# Mutations in a minibinder against a Streptomyces Asp23/Gls24 protein

The target is an Asp23/Gls24 family envelope stress response protein from Streptomyces.

Target sequence: MTTPQDPQYRHGTVTLRTIDHGQVTVPEPAWCTGHDNDPVNALADLTHNGAATTASAVTARYGQVDIMDARITQTPHGRTLPEPRPLLVVHVDVDATVAPEDARHLAQALRVAAVRLDRLIADLAHLRGEHR

Starting binder sequence: SELVDALMAFARELVERGARDLFRVYQIAKNRAFREVGLSESDQRVLREFRRRLKAYLRELRRRQ

Backbone model:
């Protein structure tokens, strides 16, 4: 169990400049990695992101091939899909032409990616109160 | 396409200010495009092409350093 159950998770805040609402002070989830290098954006684009969950393979042909970058995210003021609870963003990007040995390395990385994603999905479900 | 070019322009602004994380640059540029230029979640071919070009751009930038 890695999901915060402690009231202090819910009491953290961050103050950010916005292009359309001046400075705002909003809750910051404990899993958020921060906003220090973010540009000034609209309030609707304010996004909290968790740590990257990644997977990659080393191939003879291309060197390192990045397979997945997945993160828990939350866009509490979003206009397009107004989901106030955390969601999962998954980027998977594999486009390789390889011989069998490199293909086996890619297959292993995909299995590792799936296992890591399963853990992240469980964390997400916990954060959403779904306990899956 | 016109949408891909707008996305790349937004991303270049972020990179000029020091951003290097593909995930974050993609996310911020996409959100801006939804707001400013009418990008839709259904524009998946546009988004895939944007991500491909952005990935290549960031890789080339790292090679020059």

All structures and binding outcomes described here come from computation rather than experiment.

## Step 1: Q27S

For Q27S, the predicted verdict is an impaired binder. In the binder's second helix, Q27 rests against target T47 and hydrogen-bonds to target N49. Serine, probably too short to reach them, holds no lasting contact, and binder I28 and N31 also lose their packing. The starting design remains the running best.

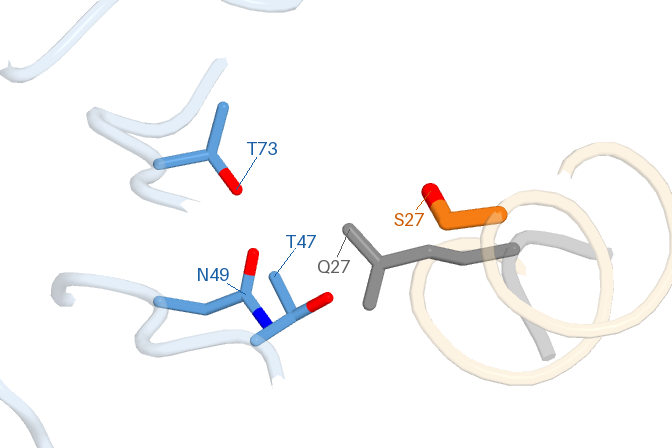
Q27S near target T47, N49 and T73, with the old side chain in gray, the new one in orange and target residues in blue. The close-ups each come from a single predicted structure, whose polar contacts are dashed; a bond that most other predictions lack is treated as absent in the text.

## Step 2: N31Q

The computed call on N31Q is that it does little to binding. The longer amide in helix 2 trades packing against target D45 for a hydrogen bond to target T75. Binder Q27 switches from target T47 and N49 to V89 and H91, binder R17 bonds to the backbone of target V40, and binder I28 leaves target P39. These gains and losses may cancel, and the mutation is not kept.

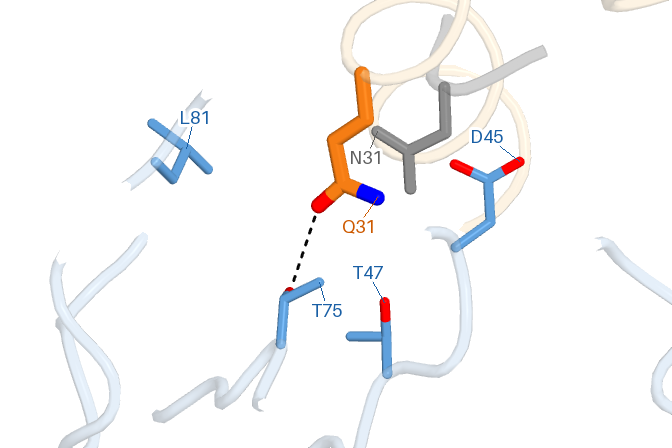
N31Q with target D45, T47, T75 and L81.

## Step 3: F23L

F23L, in helix 2, is predicted to strongly disfavor binding. The phenylalanine lies across the target's strand residues D69, R71, V89 and H91, whereas the leucine variant cannot be placed reliably on the target. Hydrophobicity alone therefore seems insufficient at a surface that may need a flat ring. F23 stays.

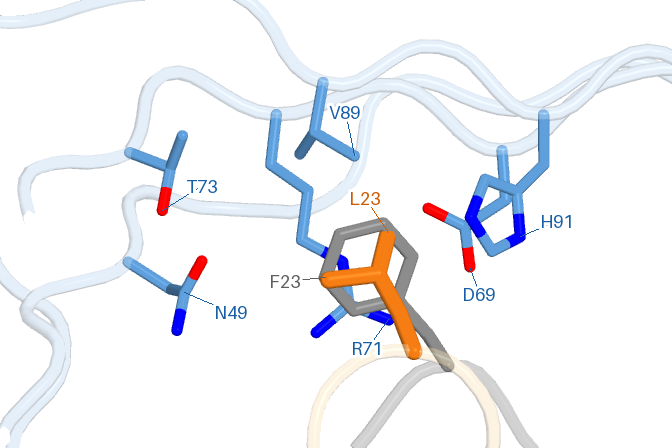
F23L with target D69, R71, V89 and H91.

## Step 4: L14A+F23W+Q27Y

The L14A+F23W+Q27Y variant is modelled as a severely impaired binder and is discarded. It trims binder L14, which meets target P39 from helix 1, and enlarges the side chains facing the target's strands and its T47 and N49. No dependable complex emerges. Lost packing and crowding are both plausible, but no single mutation can be blamed.

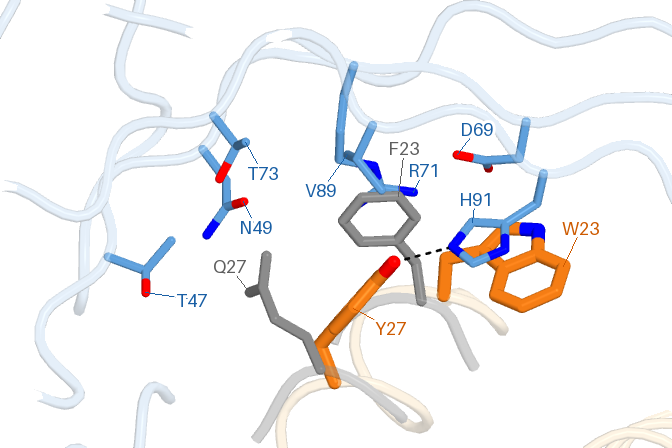
F23W+Q27Y with target T47, N49, R71 and H91.

## Step 5: Q27H

For Q27H, the prediction is reduced binding. Histidine only grazes target T47, T73 and T75, without the hydrogen bond to target N49. Binder I28 moves from target P39 to D45, which binder N31 no longer packs against, while binder R17 and R35 gain contacts with target V40 and A44, respectively. As with serine, the result suggests that glutamine's reach and amide suit this site, and Q27 is retained.

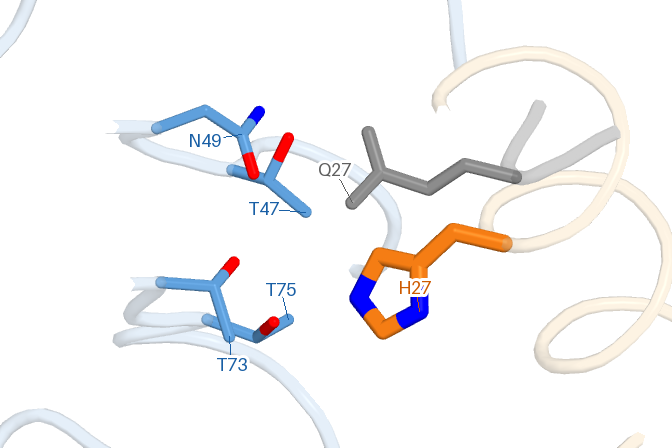
Q27H with target T47, N49, T73 and T75.

## Step 6: F23G+I28V+V37A

Together, F23G+I28V+V37A in helix 2 are expected to weigh heavily against binding, and none is kept. Glycine removes the ring that covers the target's strands, and valine shortens the side chain on target P39, while binder V37 has no stable contact to lose. Loss of the ring is a plausible cause, but it is not isolated here, and the bound arrangement is uncertain.

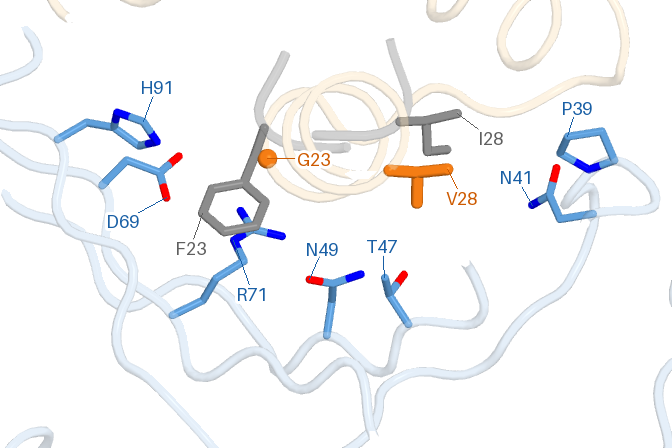
F23G+I28V with target P39, D69, R71 and H91.

## Step 7: I28L+N31R+E41Q

The computed verdict on I28L+N31R+E41Q is a weaker binder. Packing of binder I28 and N31 against target P39 and D45 gives way to glancing contacts, leucine with target D38, P39 and N41, and arginine with target T47 and T75. Binder loop position 41 loses its faint touch on target T80 and L81, and binder Q27 no longer rests on target T47. A looser fit may explain the decline, and the starting design stands.

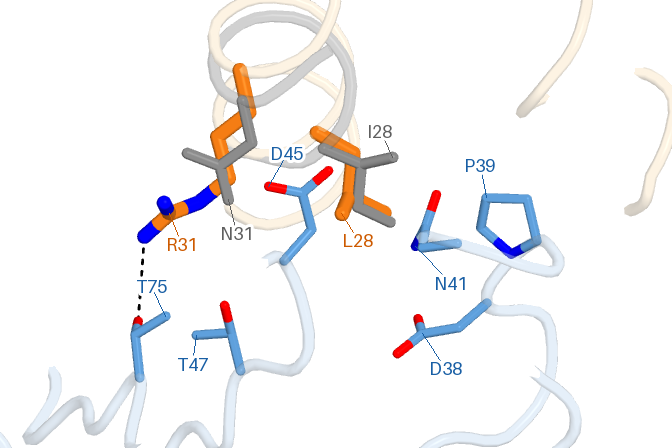
I28L+N31R with target P39, N41, D45 and T47.

## Step 8: I28F+F34S+S40T

The predicted call on I28F+F34S+S40T is enhanced binding, making this the running best. Where isoleucine meets only target P39, phenylalanine covers target D38 as well. F34S gives up a marginal contact with target T80, and binder loop position 40 has no steady partner before or after. Broader coverage of the target loop is the likeliest explanation, although this step does not separate the mutations.

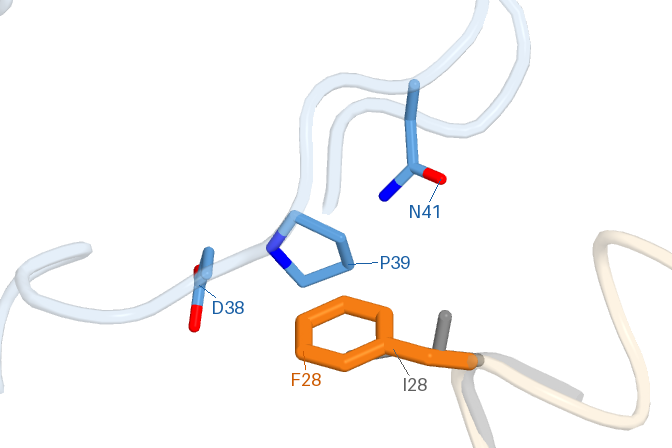
I28F with target D38, P39 and N41.

## Step 9: F23D

F23D sharply disfavors modelled binding and is rejected. The ring's contacts with target D69, R71, V89 and H91 give way to a complex too uncertain to interpret. Aspartate offers little nonpolar surface, and its charge would probably be costly to bury near target V89 and D69, even with target R71 close by.

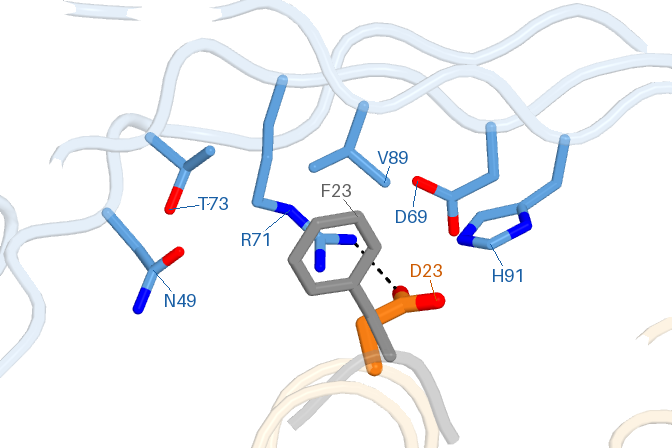
F23D with target D69, R71, V89 and H91.

## Step 10: R51Y

The R51Y variant is predicted to be an improved binder and becomes the running best. In helix 3, arginine lies against target H91, hydrogen-bonds to it and forms a salt bridge with target D93. Tyrosine instead packs against both, and binder R35 gains a hydrogen bond to target N41. A rigid ring may be worth more here than the polar bonds of a flexible side chain, which compete with water.

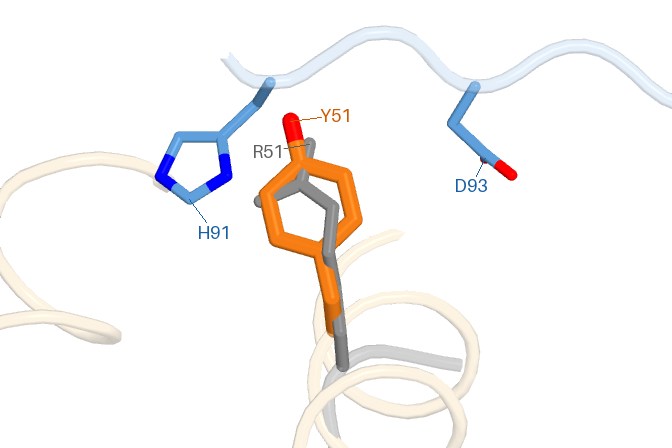
R51Y with target H91 and D93.

## Step 11: F23H

For F23H, the computed call is reduced binding, so phenylalanine stays. Histidine preserves packing with target R71, V89 and H91 and adds hydrogen bonds to target N49 and H91, but loses target D69. Binder F28 also parts from target D38, and binder R35 from target I19 and N41. The penalty is milder than with leucine or aspartate, suggesting that a smaller, polar ring does part of the job.

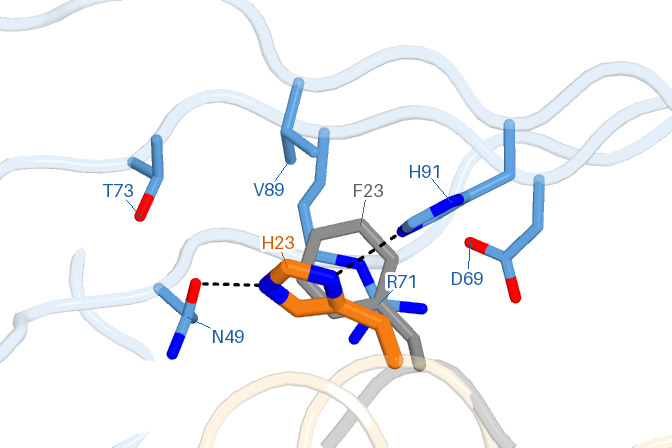
F23H with target N49, D69, R71, V89 and H91.

## Step 12: F23H+R24Y+N31Q

F23H+R24Y+N31Q, all in helix 2, are predicted to disfavor binding greatly and are dropped. Besides repeating the unfavorable histidine, they remove the charge that pairs binder R24 with target D38 and lengthen the side chain on target D45. With no trustworthy placement of the binder, the contacts cannot apportion the damage.

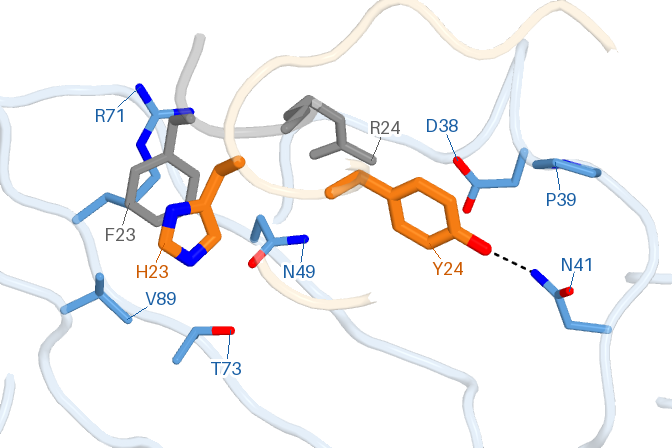
F23H+R24Y with target D38, N49, R71 and V89.

## Step 13: A6E+F28V+Y51R

The modelled verdict on A6E+F28V+Y51R is a much poorer binder, leaving the running best unchanged. Binder F28 here spans target D38, P39 and N41, of which valine keeps only P39. The restored arginine meets target H91 without tyrosine's packing on target D93. Hydrogen bonds from binder R35 to target N41 and binder K55 to the target D66 backbone also disappear. Position 6, in helix 1, has no steady contact either way, so losing the rings probably matters more.

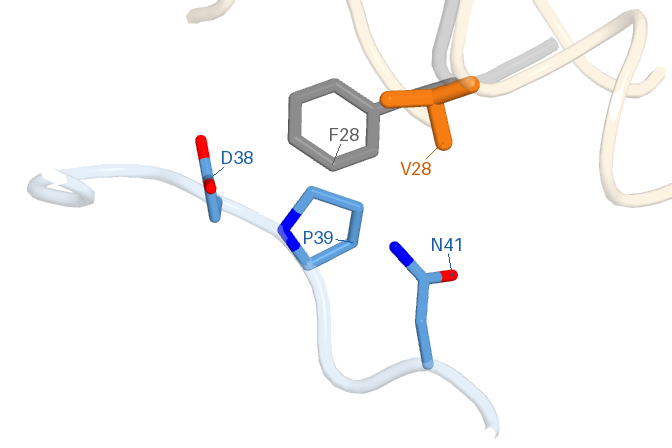
F28V with target D38, P39 and N41.

## Step 14: N31Q

On the present running best, N31Q is predicted to enhance binding, and it is carried forward. Glutamine retains asparagine's packing on target D45 and adds hydrogen bonds to target N41, T47 and the D45 backbone. The same mutation is about neutral in step 2, where it bonds to target T75 instead. The mutations accepted since then apparently let its extra length engage this loop.

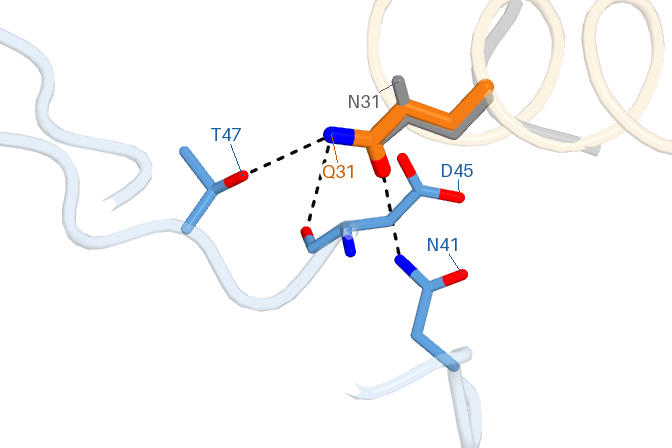
N31Q with target N41, D45 and T47.

## Step 15: F28Y

F28Y has a roughly neutral influence on computed binding. The ring stays on target P39 while exchanging target D38 for N41. Either aromatic side chain seems able to cover the loop, with no evident benefit from the hydroxyl, so the running best keeps F28.

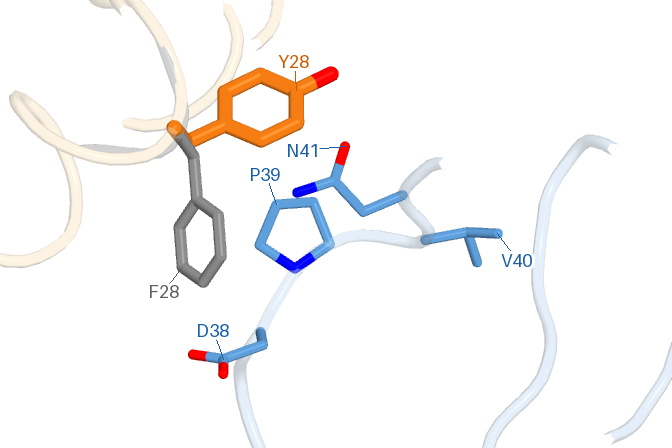
F28Y with target D38, P39, V40 and N41.

## Step 16: R24Q

For R24Q, the predicted verdict is a greatly impaired binder. Arginine forms a salt bridge with target D38 and hydrogen-bonds to target T33 and the G34 backbone. Glutamine bonds only to the backbone of target N37, and new packing of binder F23 on target N49 and binder F28 on target N41 does not compensate. Arginine's charge and reach appear to outweigh any repulsion from nearby target R71, and R24 stays.

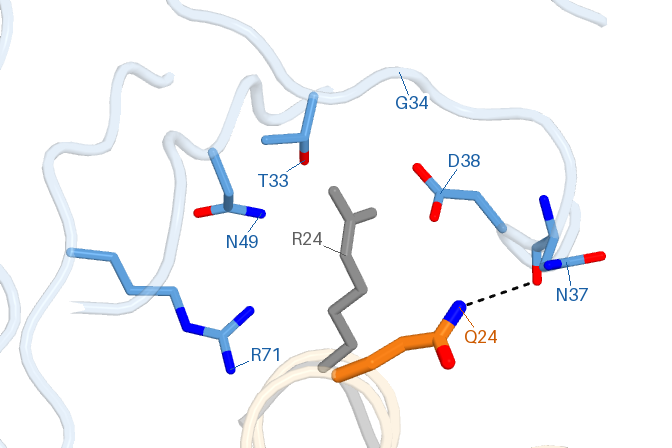
R24Q with target T33, G34, N37, D38 and R71.

## Step 17: K55Q

The computed call on K55Q is reduced binding. From helix 3, lysine forms a salt bridge with target D93 and hydrogen-bonds to the backbones of target D66 and D93. Glutamine merely brushes target D93, probably because it is shorter and uncharged. K55 is retained.

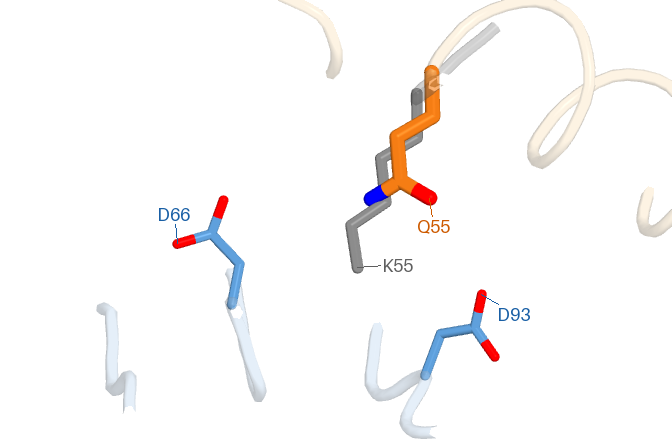
K55Q with target D66 and D93.

## Step 18: F23Y+R24L+Q31T

F23Y+R24L+Q31T, within helix 2, are expected to strongly disfavor binding and are not adopted. They add a hydroxyl to the ring on the target's strands, remove the charge paired with target D38, and shorten the side chain reaching target N41, D45 and T47. No reliable bound structure results. Step 16 makes the loss of arginine a suspect, but the individual effects remain unresolved.

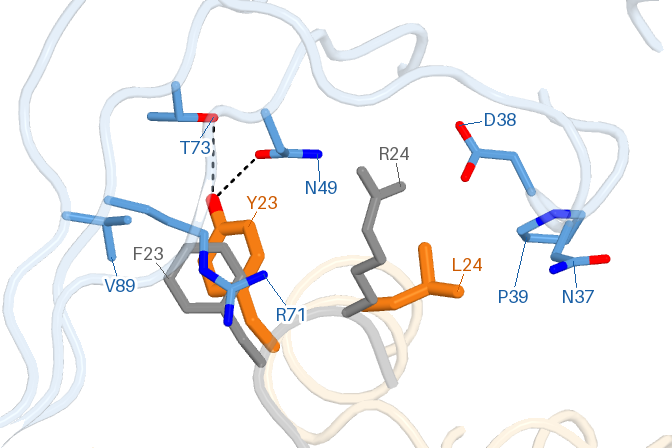
F23Y+R24L with target D38, N49, R71 and V89.

## The I28F+N31Q+F34S+S40T+R51Y design

The best design overall combines the mutations of steps 8, 10 and 14. It is predicted to bind far better than the starting design, with a confidently modelled interface.

Final binder sequence: SELVDALMAFARELVERGARDLFRVYQFAKQRASREVGLTESDQRVLREFYRRLKAYLRELRRRQ

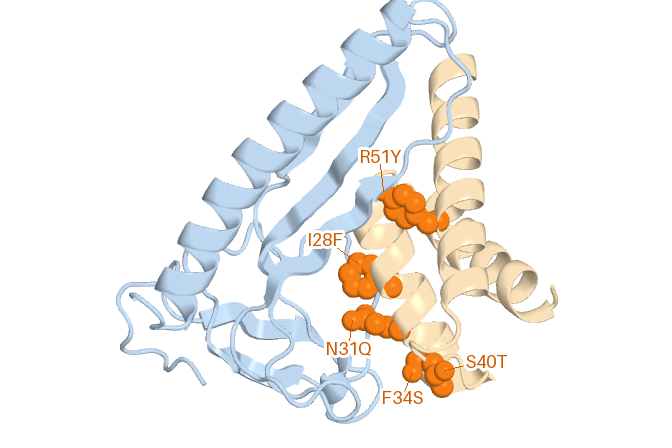
The whole final complex, with the target in pale blue, the binder in pale orange and the side chains that differ from the start as orange spheres.

## What this target wants from a binder

The predictions favor aromatic packing flanked by long polar and basic side chains, mainly on helices 2 and 3. Binder position 23 does best with phenylalanine against target D69, R71, V89 and H91. Position 28 accepts phenylalanine or tyrosine over target P39, and position 51 prefers tyrosine to arginine against target H91 and D93.

Around these rings, the models favor positive charge at binder R24 and K55, facing target D38 and D93, respectively. Glutamine suits position 27, beside target T47 and N49, and also position 31, beside target N41, D45 and T47, once the other accepted mutations are present. Binder L14 on target P39 and the salt bridges from binder D21, R35 and R52 to target R71, D45 and D93, respectively, also appear in the final interface, as does binder Y26 on target H91, but none is tested alone.

The predictions argue against leucine, aspartate or histidine at position 23, serine or histidine at 27, and trading the charge at 24 or 55 for glutamine. Leucine and valine at 28 also accompany poorer predicted binding, although only in combination with other mutations.